Nanobody substitutions at a helix and loop site on guanine deaminase

This site on guanine deaminase asks a binder to cover nonpolar side chains that lie among charged ones, while also satisfying the hydrogen-bonding groups of an adjoining loop. All structures here are generated by modelling, and all effects on binding are predicted from them rather than measured.

Target sequence: MNKKNHEEFMKRAIALSRKASIEEKTGGVFGAVIVKDGKIIAEGYNQVLKHNDPTWHAEMHAIREACKKLGKPHLEGCDLYTSAECCPMCLSAAYWAHIDHIYYAATTHDALKYGNFADVDILEEIRKEPSERKISFTEIMRPQAVEVWKEFAEMPNKAFY

Starting nanobody: QLQLVESGGGLVQAGGSMRLSCAASGTSEDNIMGWHRQAPGKQRELVAKIFKKYTVYDDSVKGRFTISRDNTKNTVYLQMNSLKVEDTAVYYCAAVPPHFIGESYWGQGTQVTVSS

Here is the predicted structure of the unmutated complex.
């Protein structure tokens, strides 16, 4: 895909970020598109405030719509164009979706500078040992949960994703 | 709740240096701390921010100004070098919660005047 095609898809993602943050005020300055075979197959924009949903990031929105359109939980052969560098949640979602490439415009540095989004703090938390994180982690009822995993392991024709 | 007090402003000749301090009345470690400035007749504009080990600067001051913090003193600093007449403004310290969760706090400001 040549440079001009990348820019056209990114222009749409940027326009969606304006829609989210300035025009409709549904969330922060974030827009995204999913592209397959040179065509936009899904669009997303931040709607965290509109839906009271902390996971409704532009990328999450676009990934959900793309999977719905393709009828499967994976997006092999798809590229993600996002107006701002993915936060850890959205990057993980792209990995789970098997996205081929991510193109981004604004950086996490820009998001901190202009919007007070501190994705860098989440990245640092992920790098810490579980016992050092702000959100406490406590193991409870492990044997009972593992029994379900043992039953799953014995099943023929398990669902995979 | 969190009070911010700026100090260190004053008159300085162009090309000179000055350090501003912002003392916080309590722990500000989880806030994005920053300096903004407002010249007469202009809107308040960002100068620099610091959050944990991360810093950001407005392009007009990058390479000349340095923001830093000392968490043991609950104090944020702005080192201003190679000052220009256009740096003349009232400088405000700010503490802003990340992701817009919670209240923002502002100091009363300190005047910096750069003479040619």
């Amino acid at each position: 895909m040549n440079k001009k095609n990348h820019e056209e898809f990114m222009k749409r993602a940027i326009a969606l970020s304006r829609k989210a943050s300035i025009e409709e005020k549904t969330g922060g300055v974030f827009g995204a598109v999913i592209v397959k075979d040179g065509k936009i197959i899904a669009e997303g924009y931040n709607q965290v405030l509109k839906h009271n949903d902390p996971t409704w990031h532009a990328e999450m929105h676009a990934i959900r719509e793309a999977c719905k359109k393709l009828g499967k939980p994976h997006l092999e052969g798809c590229d993600l164009y996002t107006s701002a560098e993915c936060c850890p949640m959205c990057l993980s979602a792209a990995y789970w979706a098997h996205i081929d490439h991510i193109y981004y415009a604004a950086t996490t540095h820009d998001a901190l500078k202009y919007g007070n989004f501190a994705d860098v703090d989440i990245l640092e938390e992920i790098r810490k040992e579980p016992s050092e994180r702000k959100i406490s982690f406590t193991e409870i009822m492990r044997p009972q949960a593992v029994e379900v995993w043992k039953e799953f392991a014995e099943m023929p024709n398990k669902a995979f994703y | 709740q969190l009070q911010l007090v700026e100090s260190g402003g004053g008159l300085v000749q162009a090309g000179g240096s000055m350090r501003l301090s912002c003392a916080a009345s309590g722990t500000s470690e989880d806030n994005i701390m920053g300096w903004h400035r407002q010249a007469p007749g202009k809107q308040r504009e960002l100068v620099a921010k610091i959050f944990k080990k991360y810093t950001v600067y407005d392009d007009s001051v990058k390479g000349r100004f340095t923001i830093s913090r000392d968490n043991t003193k609950n104090t944020v600093y702005l080192q201003m070098n190679s000052l220009k007449v256009e740096d003349t403004a009232v400088y405000y310290c700010a503490a802003v919660p990340p992701h817009f969760i919670g209240e923002s706090y502002w100091g009363q400001g300190t005047q910096v005047t750069v003479s040619s």

Numbering is sequential along each chain and follows no antibody scheme. Each variant carries substitutions in the current lead, which is initially the starting nanobody.

(1) V96T and S104T alter CDR3, where V96 grazes target N116 and S104 has no steady contact. Predicted binding is essentially unchanged, and the starting design stays. T96 packs against target N116 and T104 remains free, while binder H99 trades target F117 for I122.

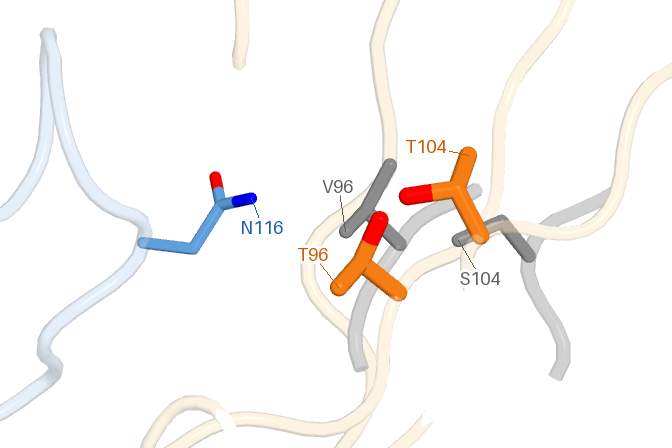
V96T and S104T near target N116, with old side chains in gray, new ones in orange and target residues in blue. Each close-up shows one of several predicted models, with close polar atoms joined by dashes; only those that persist from model to model count as bonds in the text.

(2) Y54L replaces a CDR2 tyrosine that lies against target V120 and hydrogen-bonds to E124. H99N replaces a CDR3 histidine that touches target F117 and A118 and pairs its backbone with N116. The calculation strongly favors this variant, which becomes the current lead. L54 packs against target L112, and N99 hydrogen-bonds to the target A118 backbone while keeping the N116 and F117 contacts. Better nonpolar fit, the new hydrogen bond or both may outweigh the lost salt bridges from binder K52 and K53 to target D121 and E124.

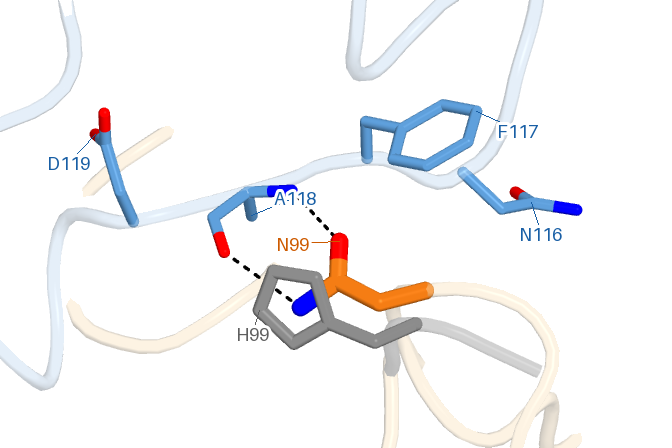
H99N beside target N116, F117, A118 and D119.

(3) V96A and I101G shorten two CDR3 residues, the first now resting on target N116 and the second without a stable partner. No appreciable change in affinity is expected, so neither is kept. A96 scarcely reaches target N116, suggesting that this packing matters little or that the glycine offsets its loss.

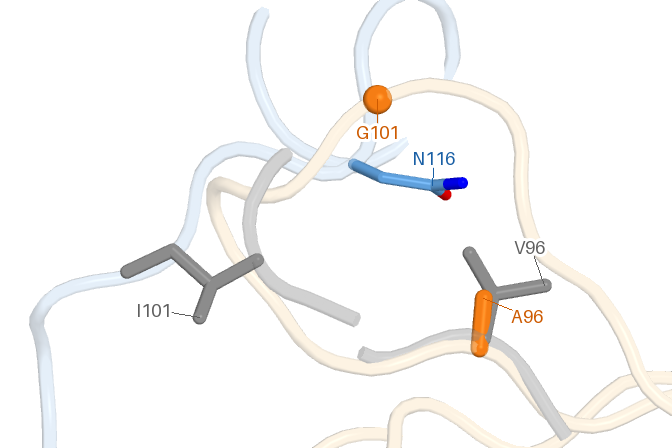
V96A and I101G near target N116.

(4) F51V removes a CDR2 ring spanning target L112, A118, V120 and D121, and F100R removes a CDR3 ring lying on target F117. The result is a large predicted loss. V51 reaches only target L112. R100 bonds to the target A118 backbone, while binder N99 loses its hold on that loop. Both reduced nonpolar coverage and displacement of N99 probably contribute.

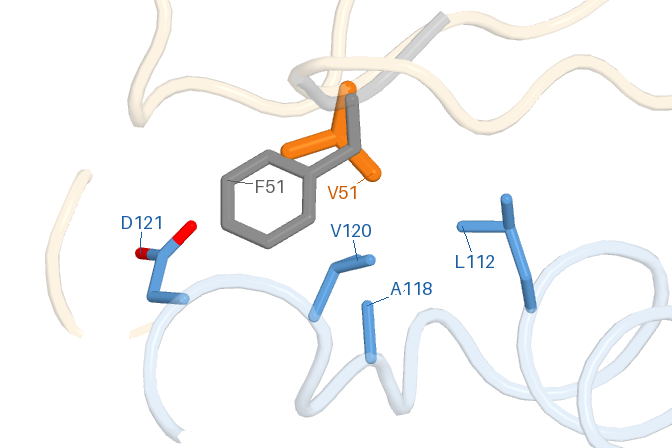
F51V with target L112, A118, V120 and D121.

(5) V56L and Y57F change CDR2, where V56 sits against target H109, L112 and K113, and the Y57 backbone bonds to K113. This variant is expected to be a much weaker binder. L56 no longer touches target H109, and target K113 loses both the backbone bond and its salt bridge to binder D59. The longer leucine may shift this strand.

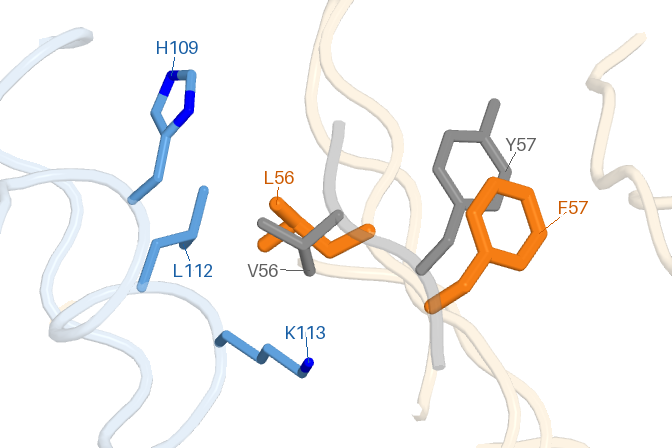
V56L and Y57F beside target H109, L112 and K113.

(6) L54W enlarges the residue on target L112, and Y57N changes the one whose backbone binds target K113. The pair is computed to be unfavorable. W54 lies across target V120, D121 and E124 instead, and target K113 loses its bonds to binder residues 57 and 59. Restored salt bridges from binder K52 and K53 apparently do not compensate.

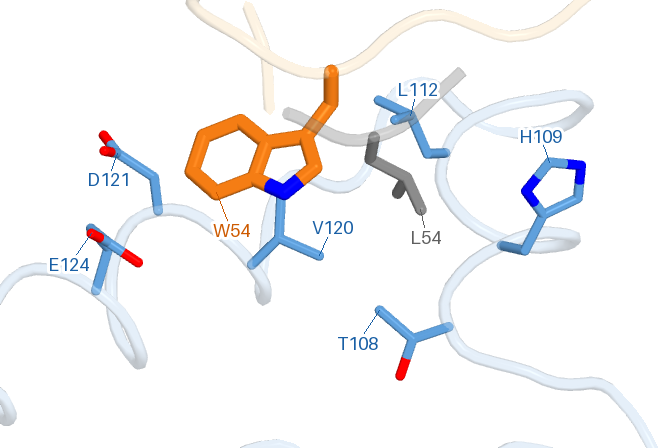
L54W among target residues including L112, V120, D121 and E124.

(7) D58Y replaces a CDR2 aspartate that brushes target K113, and F100W enlarges the ring on target F117. Together they are expected to reduce affinity. Y58 finds no steady partner, and W100 moves to target G28 and the G115 backbone. The cost may lie partly elsewhere, since binder F51 leaves target L112 and binder Y57 loses its bond to target K113.

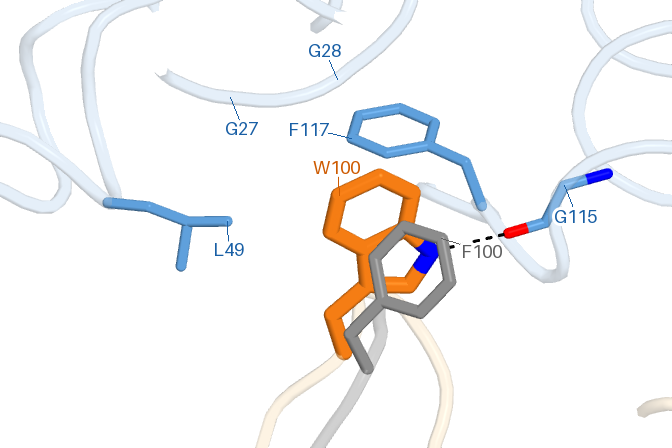
F100W with target G27, G28, L49, G115 and F117.

(8) I101G and G102N change adjacent CDR3 residues, neither in steady contact with the target. The variant is expected to be a stronger binder and becomes the current lead. The G101 backbone and binder E103 both hydrogen-bond to target N116, which N102 only skims. Moving the glycine may let the loop turn toward this amide, although I101G gives no such bonds alongside V96A in variant 3.

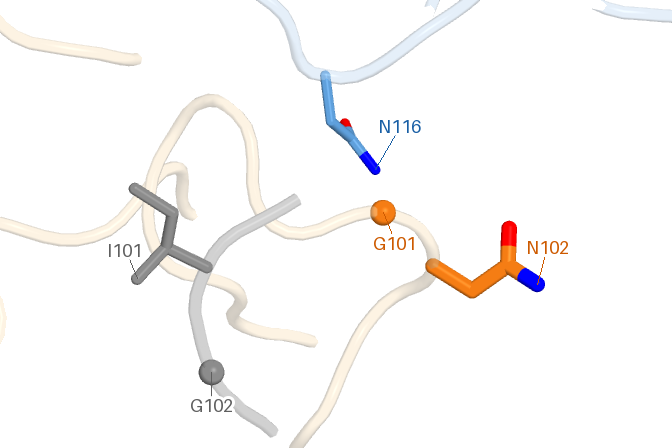
I101G and G102N near target N116, with the old binder laid onto the new pose.

(9) K52E reverses a CDR2 charge that lies against target V120 and E124, near K134. V56I extends the valine on target H109, L112 and K113. The calculation disfavors the combination. I56 keeps those neighbors, but target K113 loses its bonds to binder Y57 and D59. E52 lies against target V120 and D121, where repulsion between the acids may add to the cost.

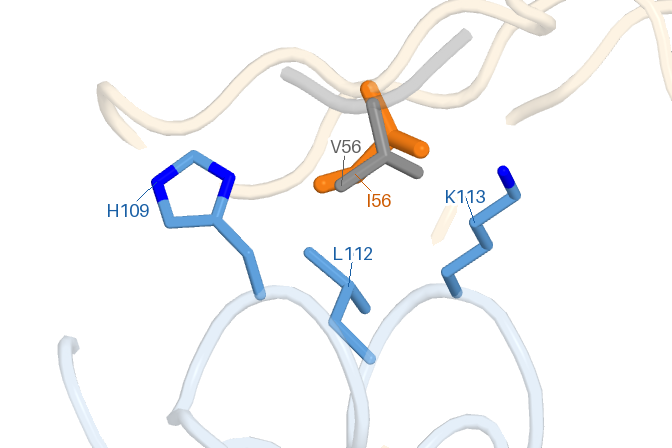
V56I beside target H109, L112 and K113.

(10) L54Y restores tyrosine where leucine now spans target L112 and V120, and S104E adds charge at a position without steady contacts. A large loss is predicted. Y54 hydrogen-bonds to target E124 but leaves L112, and binder K52 slips off target V120 and E124. Since E104 also lacks a partner, the tyrosine is the likelier cause.

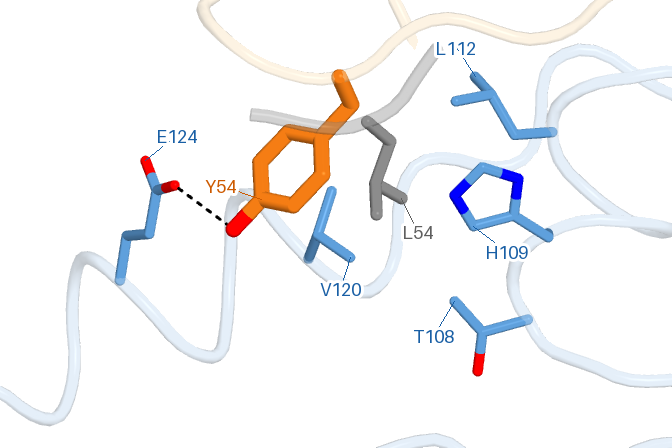
L54Y with target T108, H109, L112, V120 and E124.

(11) D58E lengthens the acid at the edge of target K113, and V96G removes the side chain resting on target N116. The pair is expected to reduce affinity. E58 remains peripheral, whereas target N116 loses both the packing and its bond to binder E103. Glycine may loosen CDR3 more than alanine does in variant 3.

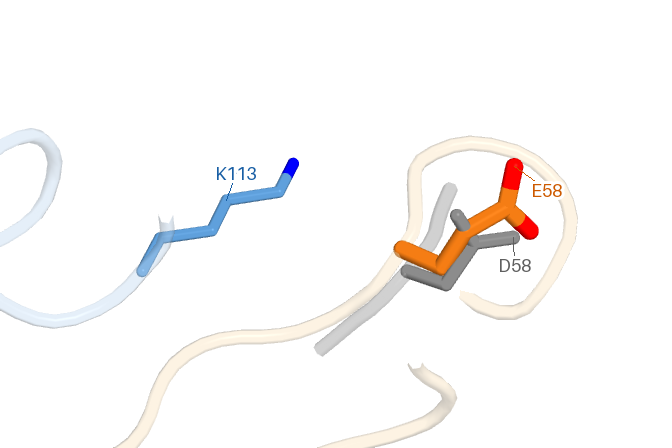
D58E beside target K113.

(12) F51E and Y57D put acids in place of the ring covering target L112, A118, V120 and D121 and the tyrosine whose backbone binds K113. This variant is strongly disfavored by the calculation. E51 retains only target L112 and A118, probably a poor environment for a carboxylate. D57 keeps the backbone bond, but binder D59 loses its salt bridge.

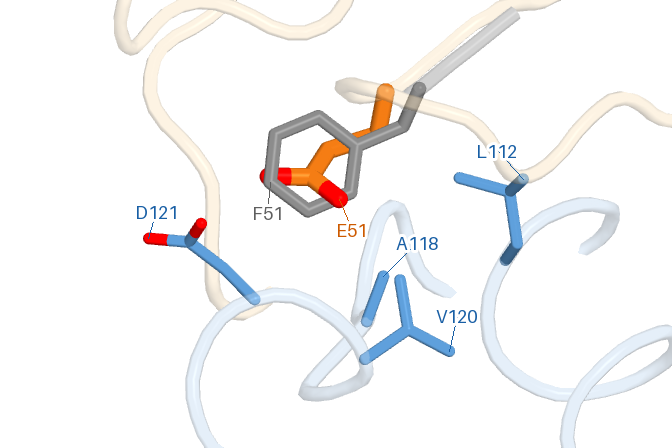
F51E with target L112, A118, V120 and D121.

(13) L54T shortens the leucine between target L112 and V120, and G101I reverts the glycine whose backbone binds target N116. Much weaker binding is expected. T54 touches target H109 and L112 but not V120, I101 disengages, and the binder D59 salt bridge breaks. Each substitution removes a contact, so either could be responsible.

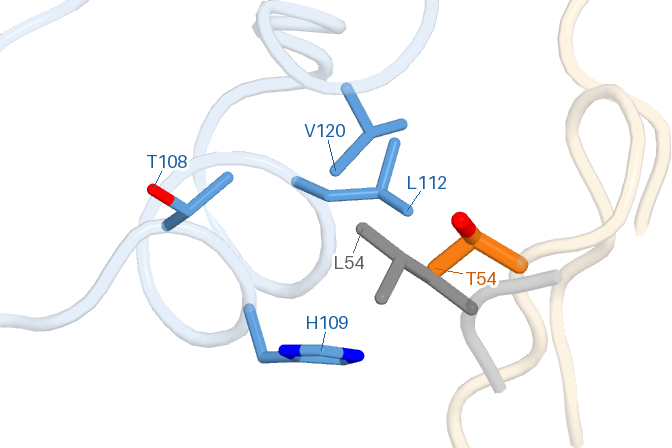
L54T with target T108, H109, L112 and V120.

(14) I32L alters a CDR1 residue touching target L112 and N116, while L54F replaces the leucine on L112 and V120. The pair is computed to be highly unfavorable. L32 keeps only target N116, F54 lies on target V120 and E124, and binder K49 loses its bond to the target L112 backbone. This general retreat from L112 plausibly explains the result.

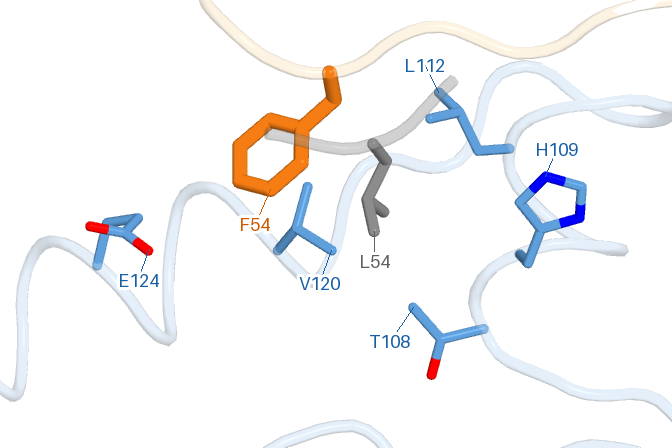
L54F with target T108, H109, L112, V120 and E124.

(15) F51I replaces the ring on target L112, A118, V120 and D121, and N99V replaces the asparagine that engages target N116, F117 and A118. The predicted loss is large. I51 falls short of target V120 and D121, V99 has no lasting contact, and binder E103 releases target N116. The nonpolar patch and the loop both appear less well served.

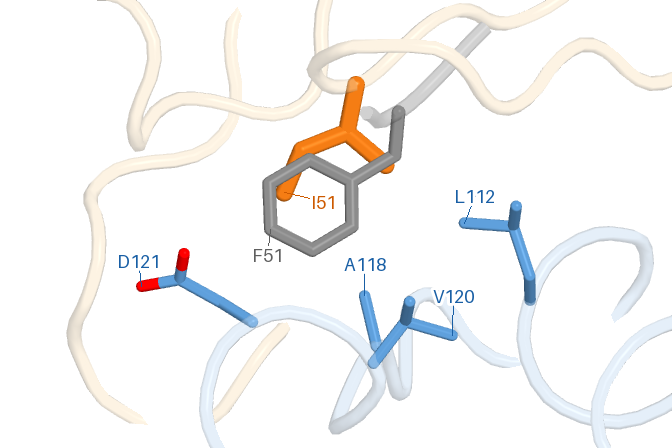
F51I with target L112, A118, V120 and D121.

(16) V56Q and V96Y replace the valine against target H109, L112 and K113 and the valine against target N116. They are expected to reduce affinity sharply. Y96 still touches target N116. Q56 hydrogen-bonds to target H109 but leaves L112, and binder Y57 and D59 lose their bonds to target K113. As in variants 5 and 9, a larger residue at 56 seems to disturb the strand.

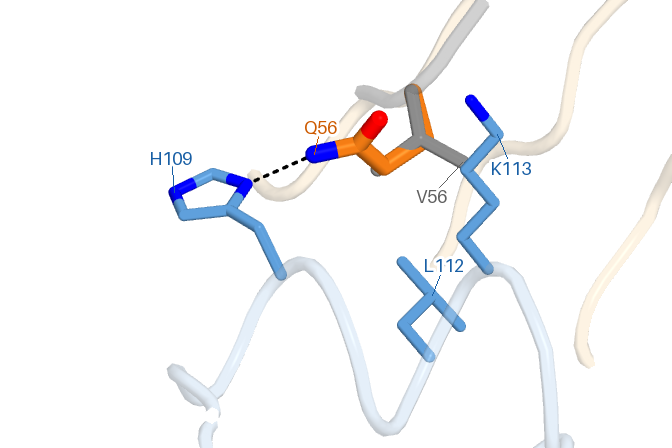
V56Q beside target H109, L112 and K113.

(17) L54F and D58W put rings in place of the leucine on target L112 and V120 and the aspartate grazing K113. The calculation strongly disfavors them. W58 gains packing against target K113 and Y114, but F54 again trades target L112 for E124, and binder E103 loses its bond to target N116. The resemblance to variants 10 and 14 points to the ring at 54.

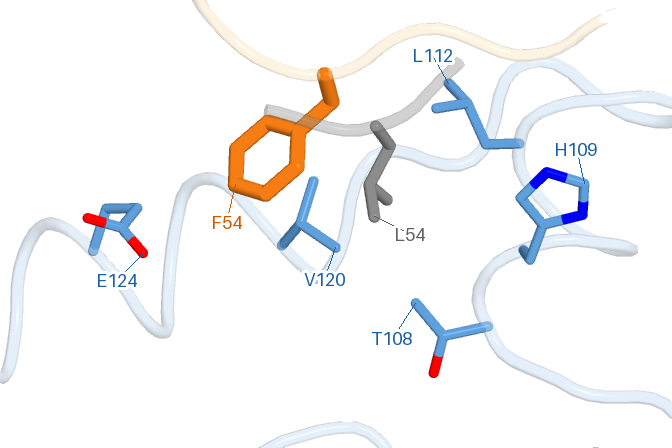
L54F among target T108, H109, L112, V120 and E124.

The best design is variant 8, carrying Y54L, H99N, I101G and G102N. It is expected to be a much stronger binder than the starting nanobody, although its interface is modelled with only moderate confidence.

Final sequence: QLQLVESGGGLVQAGGSMRLSCAASGTSEDNIMGWHRQAPGKQRELVAKIFKKLTVYDDSVKGRFTISRDNTKNTVYLQMNSLKVEDTAVYYCAAVPPNFGNESYWGQGTQVTVSS

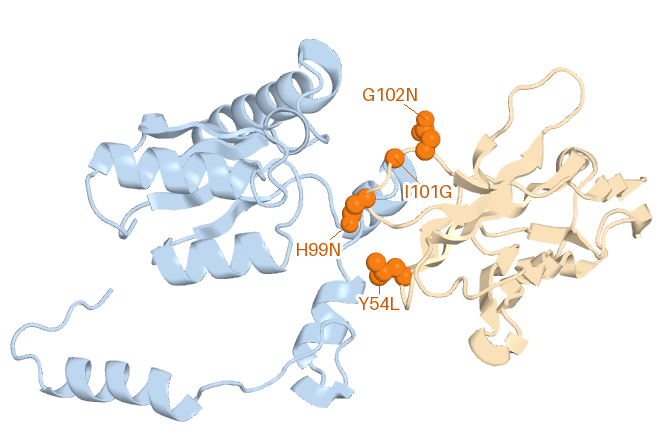
The final complex, with the target in pale blue, the binder in pale orange and side chains that differ from the start as orange spheres.

Because the substitutions come in pairs, preferences at single positions are inferences. In CDR2, the predictions favor covering target L112 and V120 with phenylalanine at 51 and leucine at 54. They also favor a compact valine at 56, which leaves target K113 bonded to the binder's Y57 backbone and D59. In CDR3, they favor hydrogen bonds to the target loop at N116 and A118, supplied by asparagine at 99, glycine at 101 (with N102 beside it) and glutamate at 103.

The predictions argue against smaller or acidic residues at binder position 51, aromatic residues or threonine at 54, larger residues at 56 and valine at 99. Salt bridges to target D121 and E124 recur in disfavored variants and appear to be a poor trade for close nonpolar packing and a well-bonded loop.